Substitutions in a minibinder against a RelE/ParE family toxin

The target was a RelE/ParE family toxin of a type II toxin-antitoxin system from Candidatus Amesbacteria, possibly a single domain of the protein.

Target sequence: MWQTDFYTSTSGKSPVIEFIRDLQKIEKAKITNCIDLLTNHGPNLHEPHSKKLSGYKNLFELRTSGNSPIRLIYYQVGQKYIILHGFIKKTNKTPRKEIQTALNRIS

The site ran from the target's N-terminal M1 and W2, along strand residues Q3 to F6, and across a helical surface spanning I17 to N40. The binder was an 86-residue miniprotein that faced it with its first and second helices.

Starting binder sequence: QEEEEEEEEEAKEIKEEIRENAYSFIKILIALFGGDSDDDKEEILGYFRGFAERRYKELVKYIGEEEARRFAEELMREAEEFLKRQ

Backbone model:
């Protein structure tokens, strides 16, 4: 069993939660399902639901499908996942800008 | 007797892990959907029921249908009570 949490800044805000809250309910439902899968399968969760981000240690991307596909970048710390950053998929490759935003939230 | 005690202890540990995960999951649901209105709480319980059903299916193989069902029902009651206090 795994634990999954969201990044929270020192001010107590979570930009990724705010991003998710602004989405349509159908997209939130898909995200909830993906997080449940991540919690239960951990490292055994693979494509199409999760992808390791090449070139980064312990950094992954949780993925939904549909007309407005959502991506959540998360990292692993021990038996725990921290969801760092969310964005709407616009290109096949994850933009470096989105990865950098997530990396700035580690530590 | 020793084997039976080990299996009972394993079942307790698995249940406790599931309860900790349930607590984390309900907090995630509140964070994502808000917990302010009765409609929000009903929607959250709907998603949490999926979690509980999944844990039921996982547990059946280890502790049998009746005990797994009771545990899943317990999770649902705990989630509902937690939401009332939010």
């Amino acid at each position: 069993m795994w634990q999954t949490d969201f990044y929270t800044s020192t001010s107590g805000k979570s930009p990724v939660i705010e991003f998710i809250r602004d989405l349509q309910k159908i997209e939130k439902a898909k995200i909830t399902n993906c997080i449940d899968l991540l919690t239960n399968h951990g490292p055994n969760l693979h494509e199409p639901h999760s992808k390791k981000l090449s070139g980064y240690k312990n950094l992954f991307e949780l993925r939904t499908s549909g007309n407005s596909p959502i991506r959540l970048i998360y990292y692993q710390v021990g038996q725990k996942y921290i969801i760092l950053h969310g964005f709407i998929k616009k290109t096949n490759k994850t933009p470096r800008k989105e990865i950098q935003t997530a990396l700035n939230r580690i530590s | 007797q020793e084997e039976e005690e080990e299996e009972e202890e394993e079942a307790k540990e698995i249940k406790e892990e599931i309860r900790e995960n349930a607590y984390s999951f309900i907090k995630i649901l509140i964070a994502l959907f808000g917990g302010d209105s009765d409609d929000d709480k009903e929607e959250i319980l709907g998603y949490f029921r999926g979690f509980a059903e999944r844990r039921y299916k996982e547990l059946v193989k280890y502790i049998g249908e009746e005990e797994a069902r009771r545990f899943a029902e317990e999770l649902m009651r705990e989630a509902e009570e937690f939401l009332k206090r939010q």

All structures and outcomes here came from computation, and binding was never measured. Each step was made on, and compared with, the best design so far, called the parent.

Step 1 made I30M in the binder's first helix, and predicted affinity was essentially unchanged. Both side chains only grazed target R21, so the position seemed to have little to do at the interface. The starting design remained the parent.

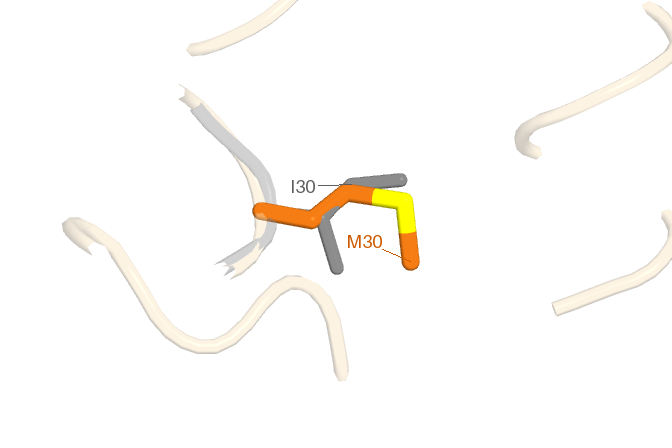
Binder I30M, with the old side chain in gray and the new one in orange; target residues are blue in the close-ups, but none is near enough to appear here. Each close-up shows one of several predicted models, with close polar atoms joined by dashes; the description keeps to bonds found in a majority of the models.

Step 2 paired S24R with L29V, both in the first helix, and the calculation was indifferent. Arginine lay against target Q3, which serine had hardly reached, while the shorter valine gave up most of leucine's contact with target T32. A gain may have offset a loss, or neither mattered much. Neither was kept.

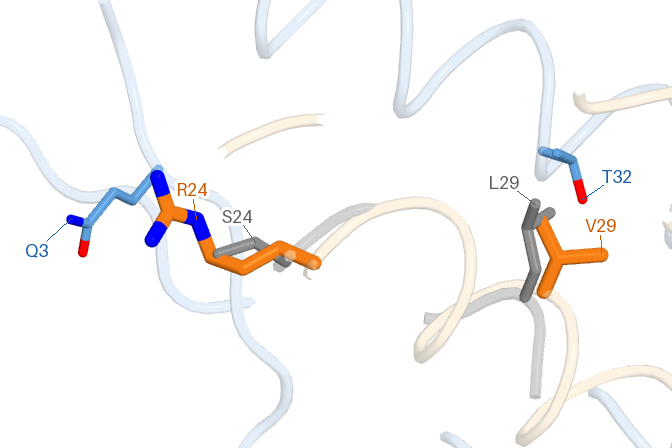
Binder S24R and L29V with target Q3 and T32.

In step 3, E17Q in the first helix and E58L in the second were predicted to improve binding. Glutamine rested on target M1 as glutamate had, and leucine brushed target M1 and N40, where glutamate had made no lasting contact. Binder N21 also gained a hydrogen bond to the backbone of target W2. Removing negative charge near the greasy methionine may have helped, though the substitutions could not be credited separately. Both entered the parent.

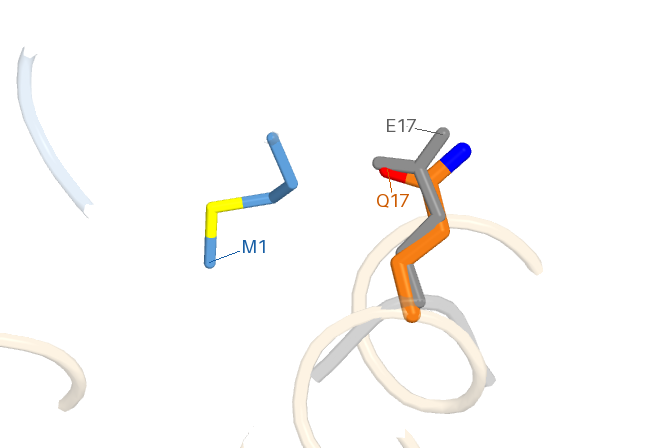
Binder E17Q with target M1.

Step 4 introduced R54K and R55Q in the second helix, and predicted affinity fell. Lysine kept the salt bridge to target D36 but lost the hydrogen bond that binder R54 had made to target N33. Glutamine hydrogen-bonded to target N40 but could not replace the salt bridge from binder R55 to D36. Arginine's charged, branched tip probably suited this polar patch because it can serve several partners. The parent was retained.

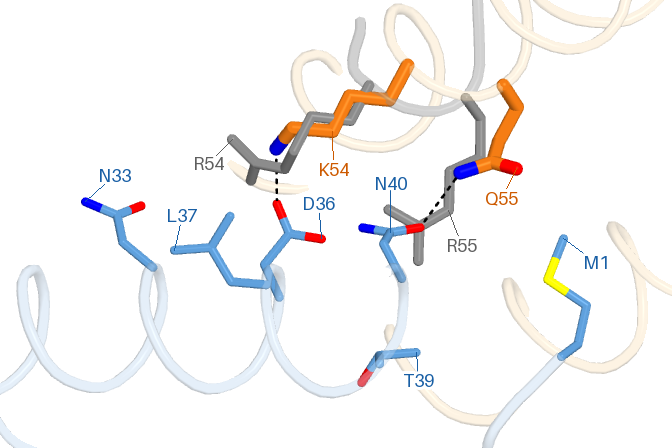
Binder R54K and R55Q with target M1, N33, D36, L37, T39 and N40.

Step 5, L29F in the first helix with F51A in the second, was disfavored by the calculation. Phenylalanine sat on target T32 as leucine had, and binder position 51 was only marginally in touch with target D36 before and after. These contacts explained little, although binder E43 lost its salt bridge to target K25, which hinted at a shifted fit. The pair was dropped.

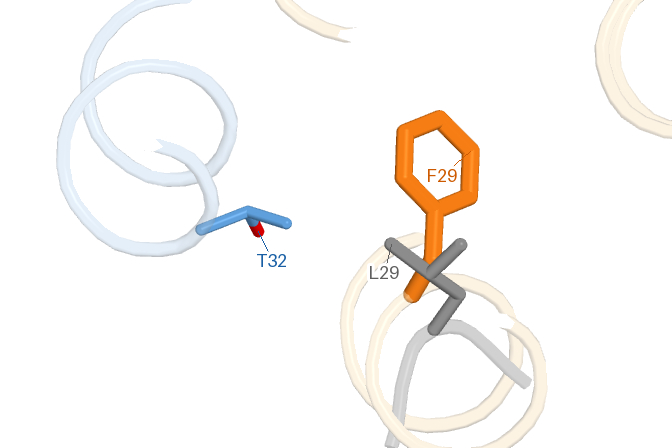
Binder L29F with target T32.

Step 6 tested R55A alone, and predicted binding was weaker. The arginine had formed a salt bridge with target D36 and lain against target M1 and N40, whereas alanine held no contact. This isolated binder R55 as a contributor, probably through both its charge and its reach. It stayed in the parent.

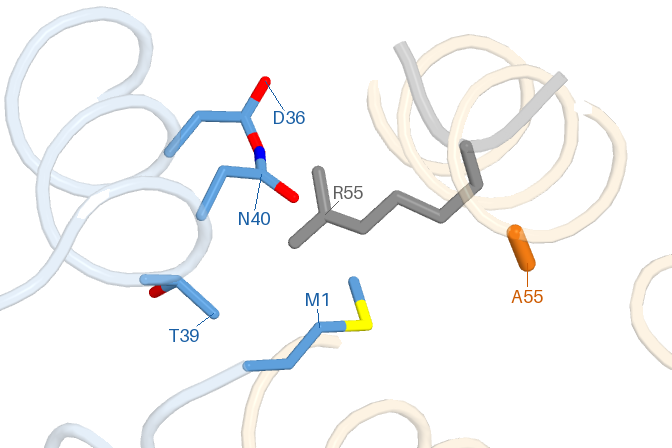
Binder R55A with target M1, D36, T39 and N40.

With N21Q in the first helix, step 7, predicted affinity rose sharply. Glutamine preserved the hydrogen bond to the backbone of target W2 and, being one methylene longer, also reached target T39. Nearby, binder S24 gained a hydrogen bond to the backbone of target T4. The extra length plausibly let the amide meet the target's backbone with the helix better seated. This design became the parent.

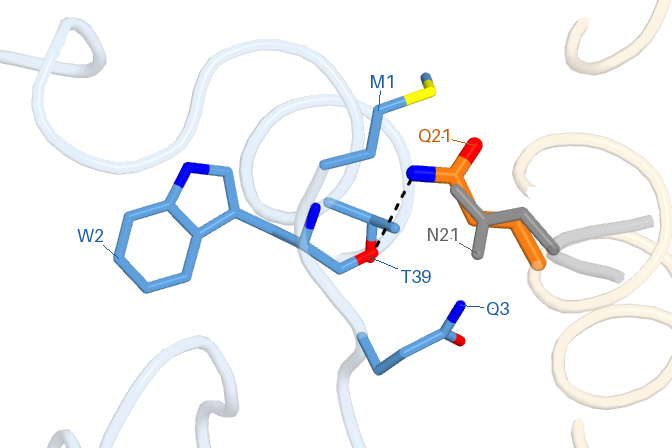
Binder N21Q with target M1, W2, Q3 and T39.

Step 8 combined I18M and L32Y in the first helix and was predicted to impair binding severely. Methionine stayed on target M1. Tyrosine kept leucine's contact with target I20 and its backbone hydrogen bond to target K28, and added target F6. However, binder L29 and F33 both came off target T32, so the bulky ring may have pried the helix away. Neither substitution was carried forward.

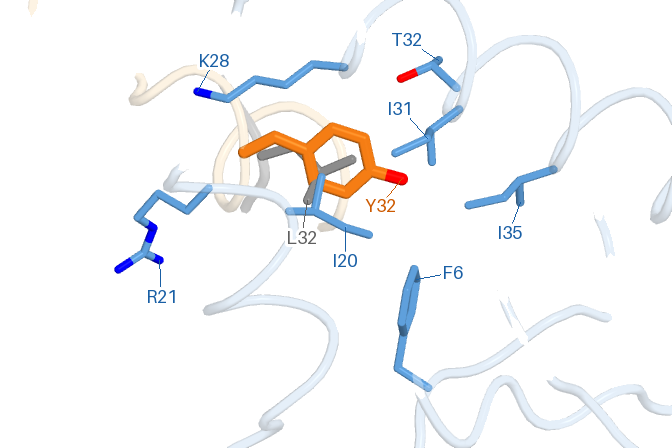
Binder L32Y with target F6, I20, R21, K28, I31, T32 and I35.

Step 9 made Q17Y and I18Y in the first helix, and predicted binding was much weaker. Both original residues had rested on target M1, but of the tyrosines only binder Y17 did. The hydrogen bonds from binder Q21 and S24 to the backbone of target W2 and T4 disappeared, suggesting that the rings crowded the target's N-terminus. The parent stood.

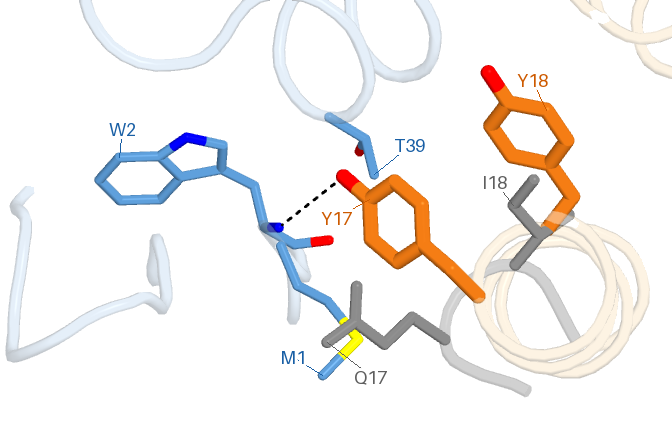
Binder Q17Y and I18Y with target M1, W2 and T39.

In step 10, L29I and F33D in the first helix were strongly disfavored by the calculation. Isoleucine still met target T32, but aspartate scarcely reached target K28, where phenylalanine had covered both K28 and T32. Despite the lysine's charge, this spot appeared to suit a broad nonpolar side chain, though the pairing left the cause uncertain. Both were discarded.

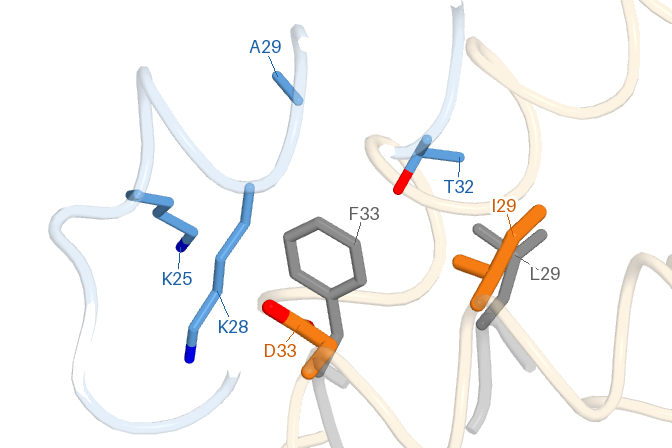
Binder L29I and F33D with target K25, K28, A29 and T32.

Predicted affinity fell steeply in step 11, which made Q17R and Q21V in the first helix. Arginine stayed on target M1 and added a hydrogen bond to its backbone. Valine, short and without a polar tip, lost both the hydrogen bond to target W2 and the contact with target T39. That loss was the likelier cause, and the parent kept both glutamines.

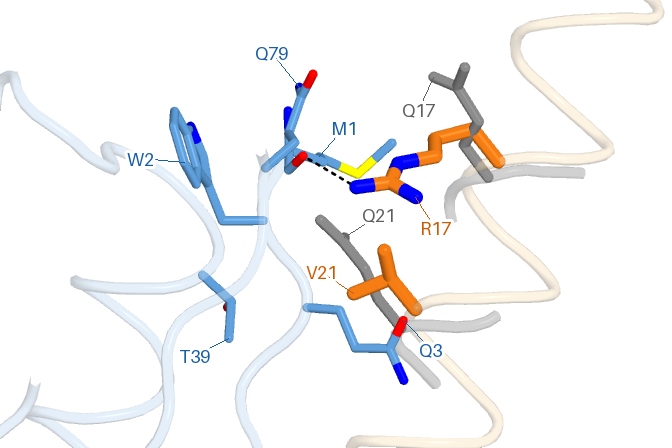
Binder Q17R and Q21V with target M1, W2, Q3, T39 and Q79.

Step 12, A31P in the first helix with R55H in the second, was expected to hurt badly. Binder A31 had touched target I17 and made a backbone hydrogen bond to target R21, while binder R55 had engaged target D36 and N40. The variant could not be placed reliably on the target, so its contacts were unknown. Proline distorts helices and histidine is shorter than arginine and mostly neutral, so either could have been responsible. Neither was kept.

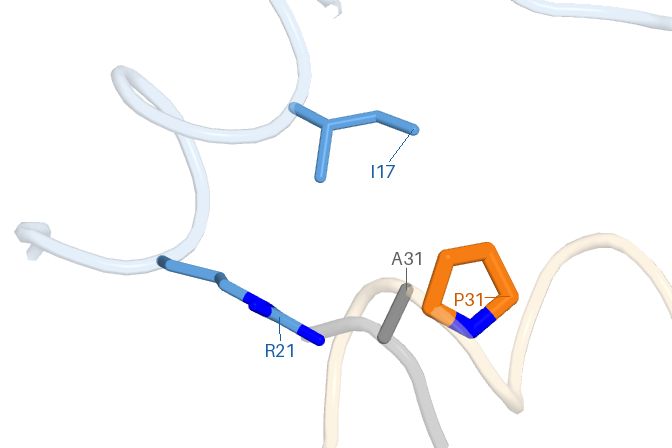
Binder A31P with target I17 and R21.

Step 13 brought I18W and L29Q into the first helix, and predicted affinity dropped a long way. Tryptophan remained on target M1, and glutamine added a hydrogen bond to its contact with target T32. Yet binder F33 left T32 and binder S24 lost its bond to target T4. Extra bulk by the N-terminus or polarity among the nonpolar residues may have unsettled the helix. The parent was unchanged.

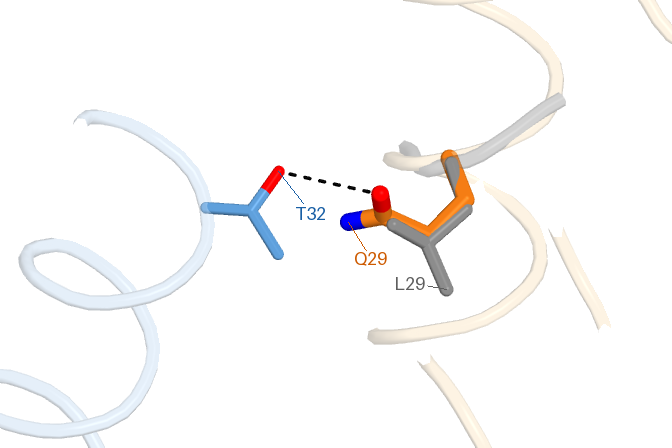
Binder L29Q with target T32.

Step 14 joined E3L in the first helix to E43M in the second and was predicted to impair binding greatly. Binder position 3 held no target contact in either form. Methionine still lay against target K25 but could not form glutamate's salt bridge, and binder R54 lost target N33 and L37. The contacts did not clearly account for so large an effect. The pair was set aside.

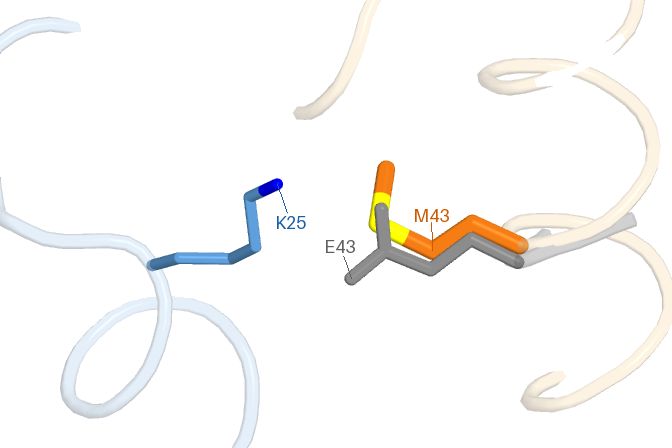
Binder E43M with target K25.

Step 15 made F51M and L58Y in the second helix, and predicted binding held about level. Methionine took over phenylalanine's contact with target D36, and tyrosine settled on target M1, which leucine had only brushed. These positions seemed tolerant of other large, uncharged side chains. The parent was not replaced.

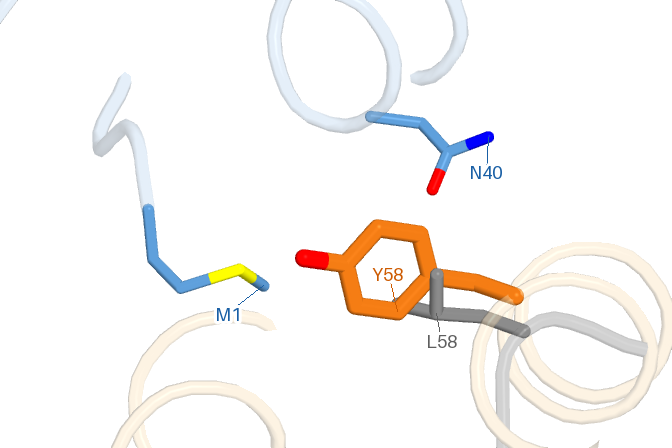
Binder L58Y with target M1 and N40.

In step 16, L32I in the first helix and Y47Q in the second were favored by the calculation. Isoleucine retained leucine's contact with target I20 and backbone hydrogen bond to target K28, and now also fitted against K28 and target T32. Glutamine stayed on target A29, as tyrosine had, and added a hydrogen bond to T32. Binder R55 gained a hydrogen bond to target N40, while binder E43 lost its salt bridge to target K25. A closer fit around T32 was a plausible reason, with either substitution possibly responsible. Both joined the parent.

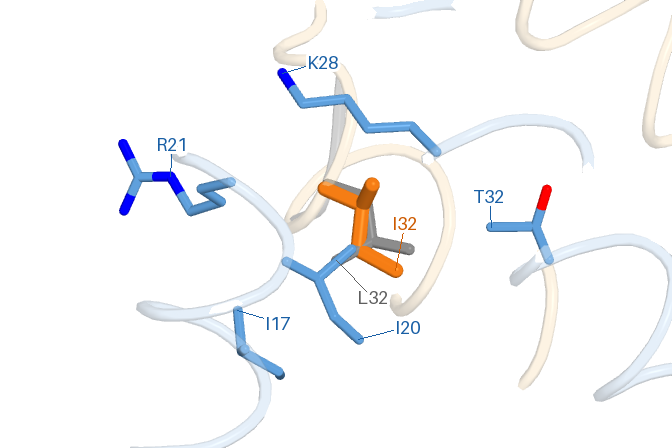
Binder L32I with target I17, I20, R21, K28 and T32.

Step 17 tested Q21K alone in the first helix, and predicted binding was far weaker. Lysine reached target M1 and T39 but did not make the hydrogen bond to the backbone of target W2. Binder Q17 and I18 also lost interactions with M1. Length alone was evidently insufficient, and glutamine's neutral amide seemed to matter as well. The glutamine was kept.

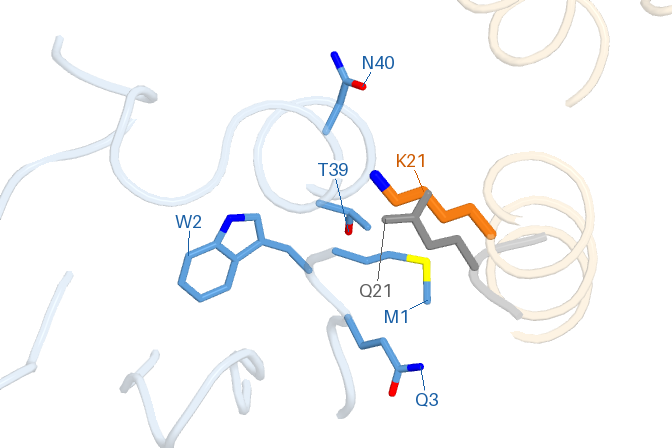
Binder Q21K with target M1, W2, Q3, T39 and N40.

Step 18 combined S24R in the first helix with E43A in the second, and predicted affinity barely moved. Where serine had only skimmed the target's strand, arginine made a hydrogen bond to target Q3 and a salt bridge with target D5. Alanine gave up glutamate's contact with target K25. The effects may have cancelled, and the parent stayed.

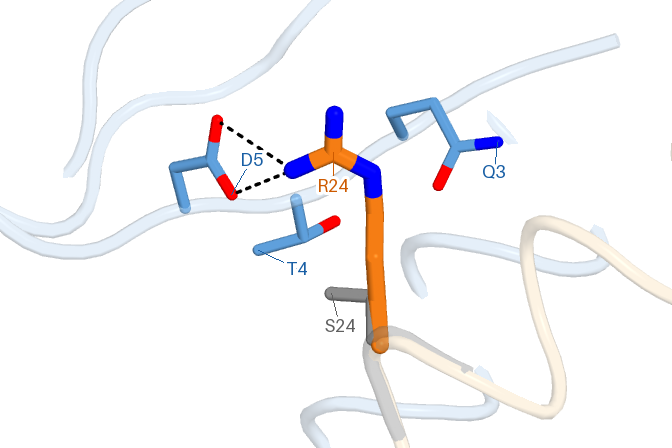
Binder S24R with target Q3, T4 and D5.

The best design was the one from step 16, carrying E17Q, N21Q, L32I, Y47Q and E58L. Its predicted binding was much stronger than that of the starting design, and its interface was modelled with confidence.

Final binder sequence: QEEEEEEEEEAKEIKEQIREQAYSFIKILIAIFGGDSDDDKEEILGQFRGFAERRYKLLVKYIGEEEARRFAEELMREAEEFLKRQ

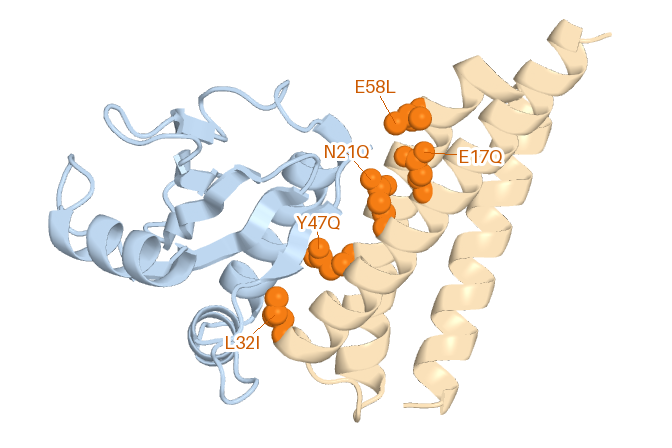
The final complex, with the target in pale blue, the binder in pale orange and the side chains that differ from the start as orange spheres.

At the target's N-terminus, the predictions favored glutamine at binder position 21, long enough to reach target T39 while hydrogen-bonding to the backbone of target W2. Binder Q17 and I18 flanked target M1. Along the target's helical surface and adjoining F6, the favored design laid a nonpolar face of binder F25, I28, L29, A31, I32 and F33, with binder Q47 hydrogen-bonding to target T32. At target D36 the predictions favored arginines at binder positions 54 and 55, which also reached target N33 and N40, with R55 the better established. Binder positions 24, 30, 51 and 58 appeared more permissive.

The predictions argued against lysine at binder position 21 and against shortening binder R55. With less certainty, because these came in pairs, they also disfavored valine at binder position 21, aromatic rings at 17, 18 and 32, polar or acidic residues at 29 and 33, and proline within the first helix.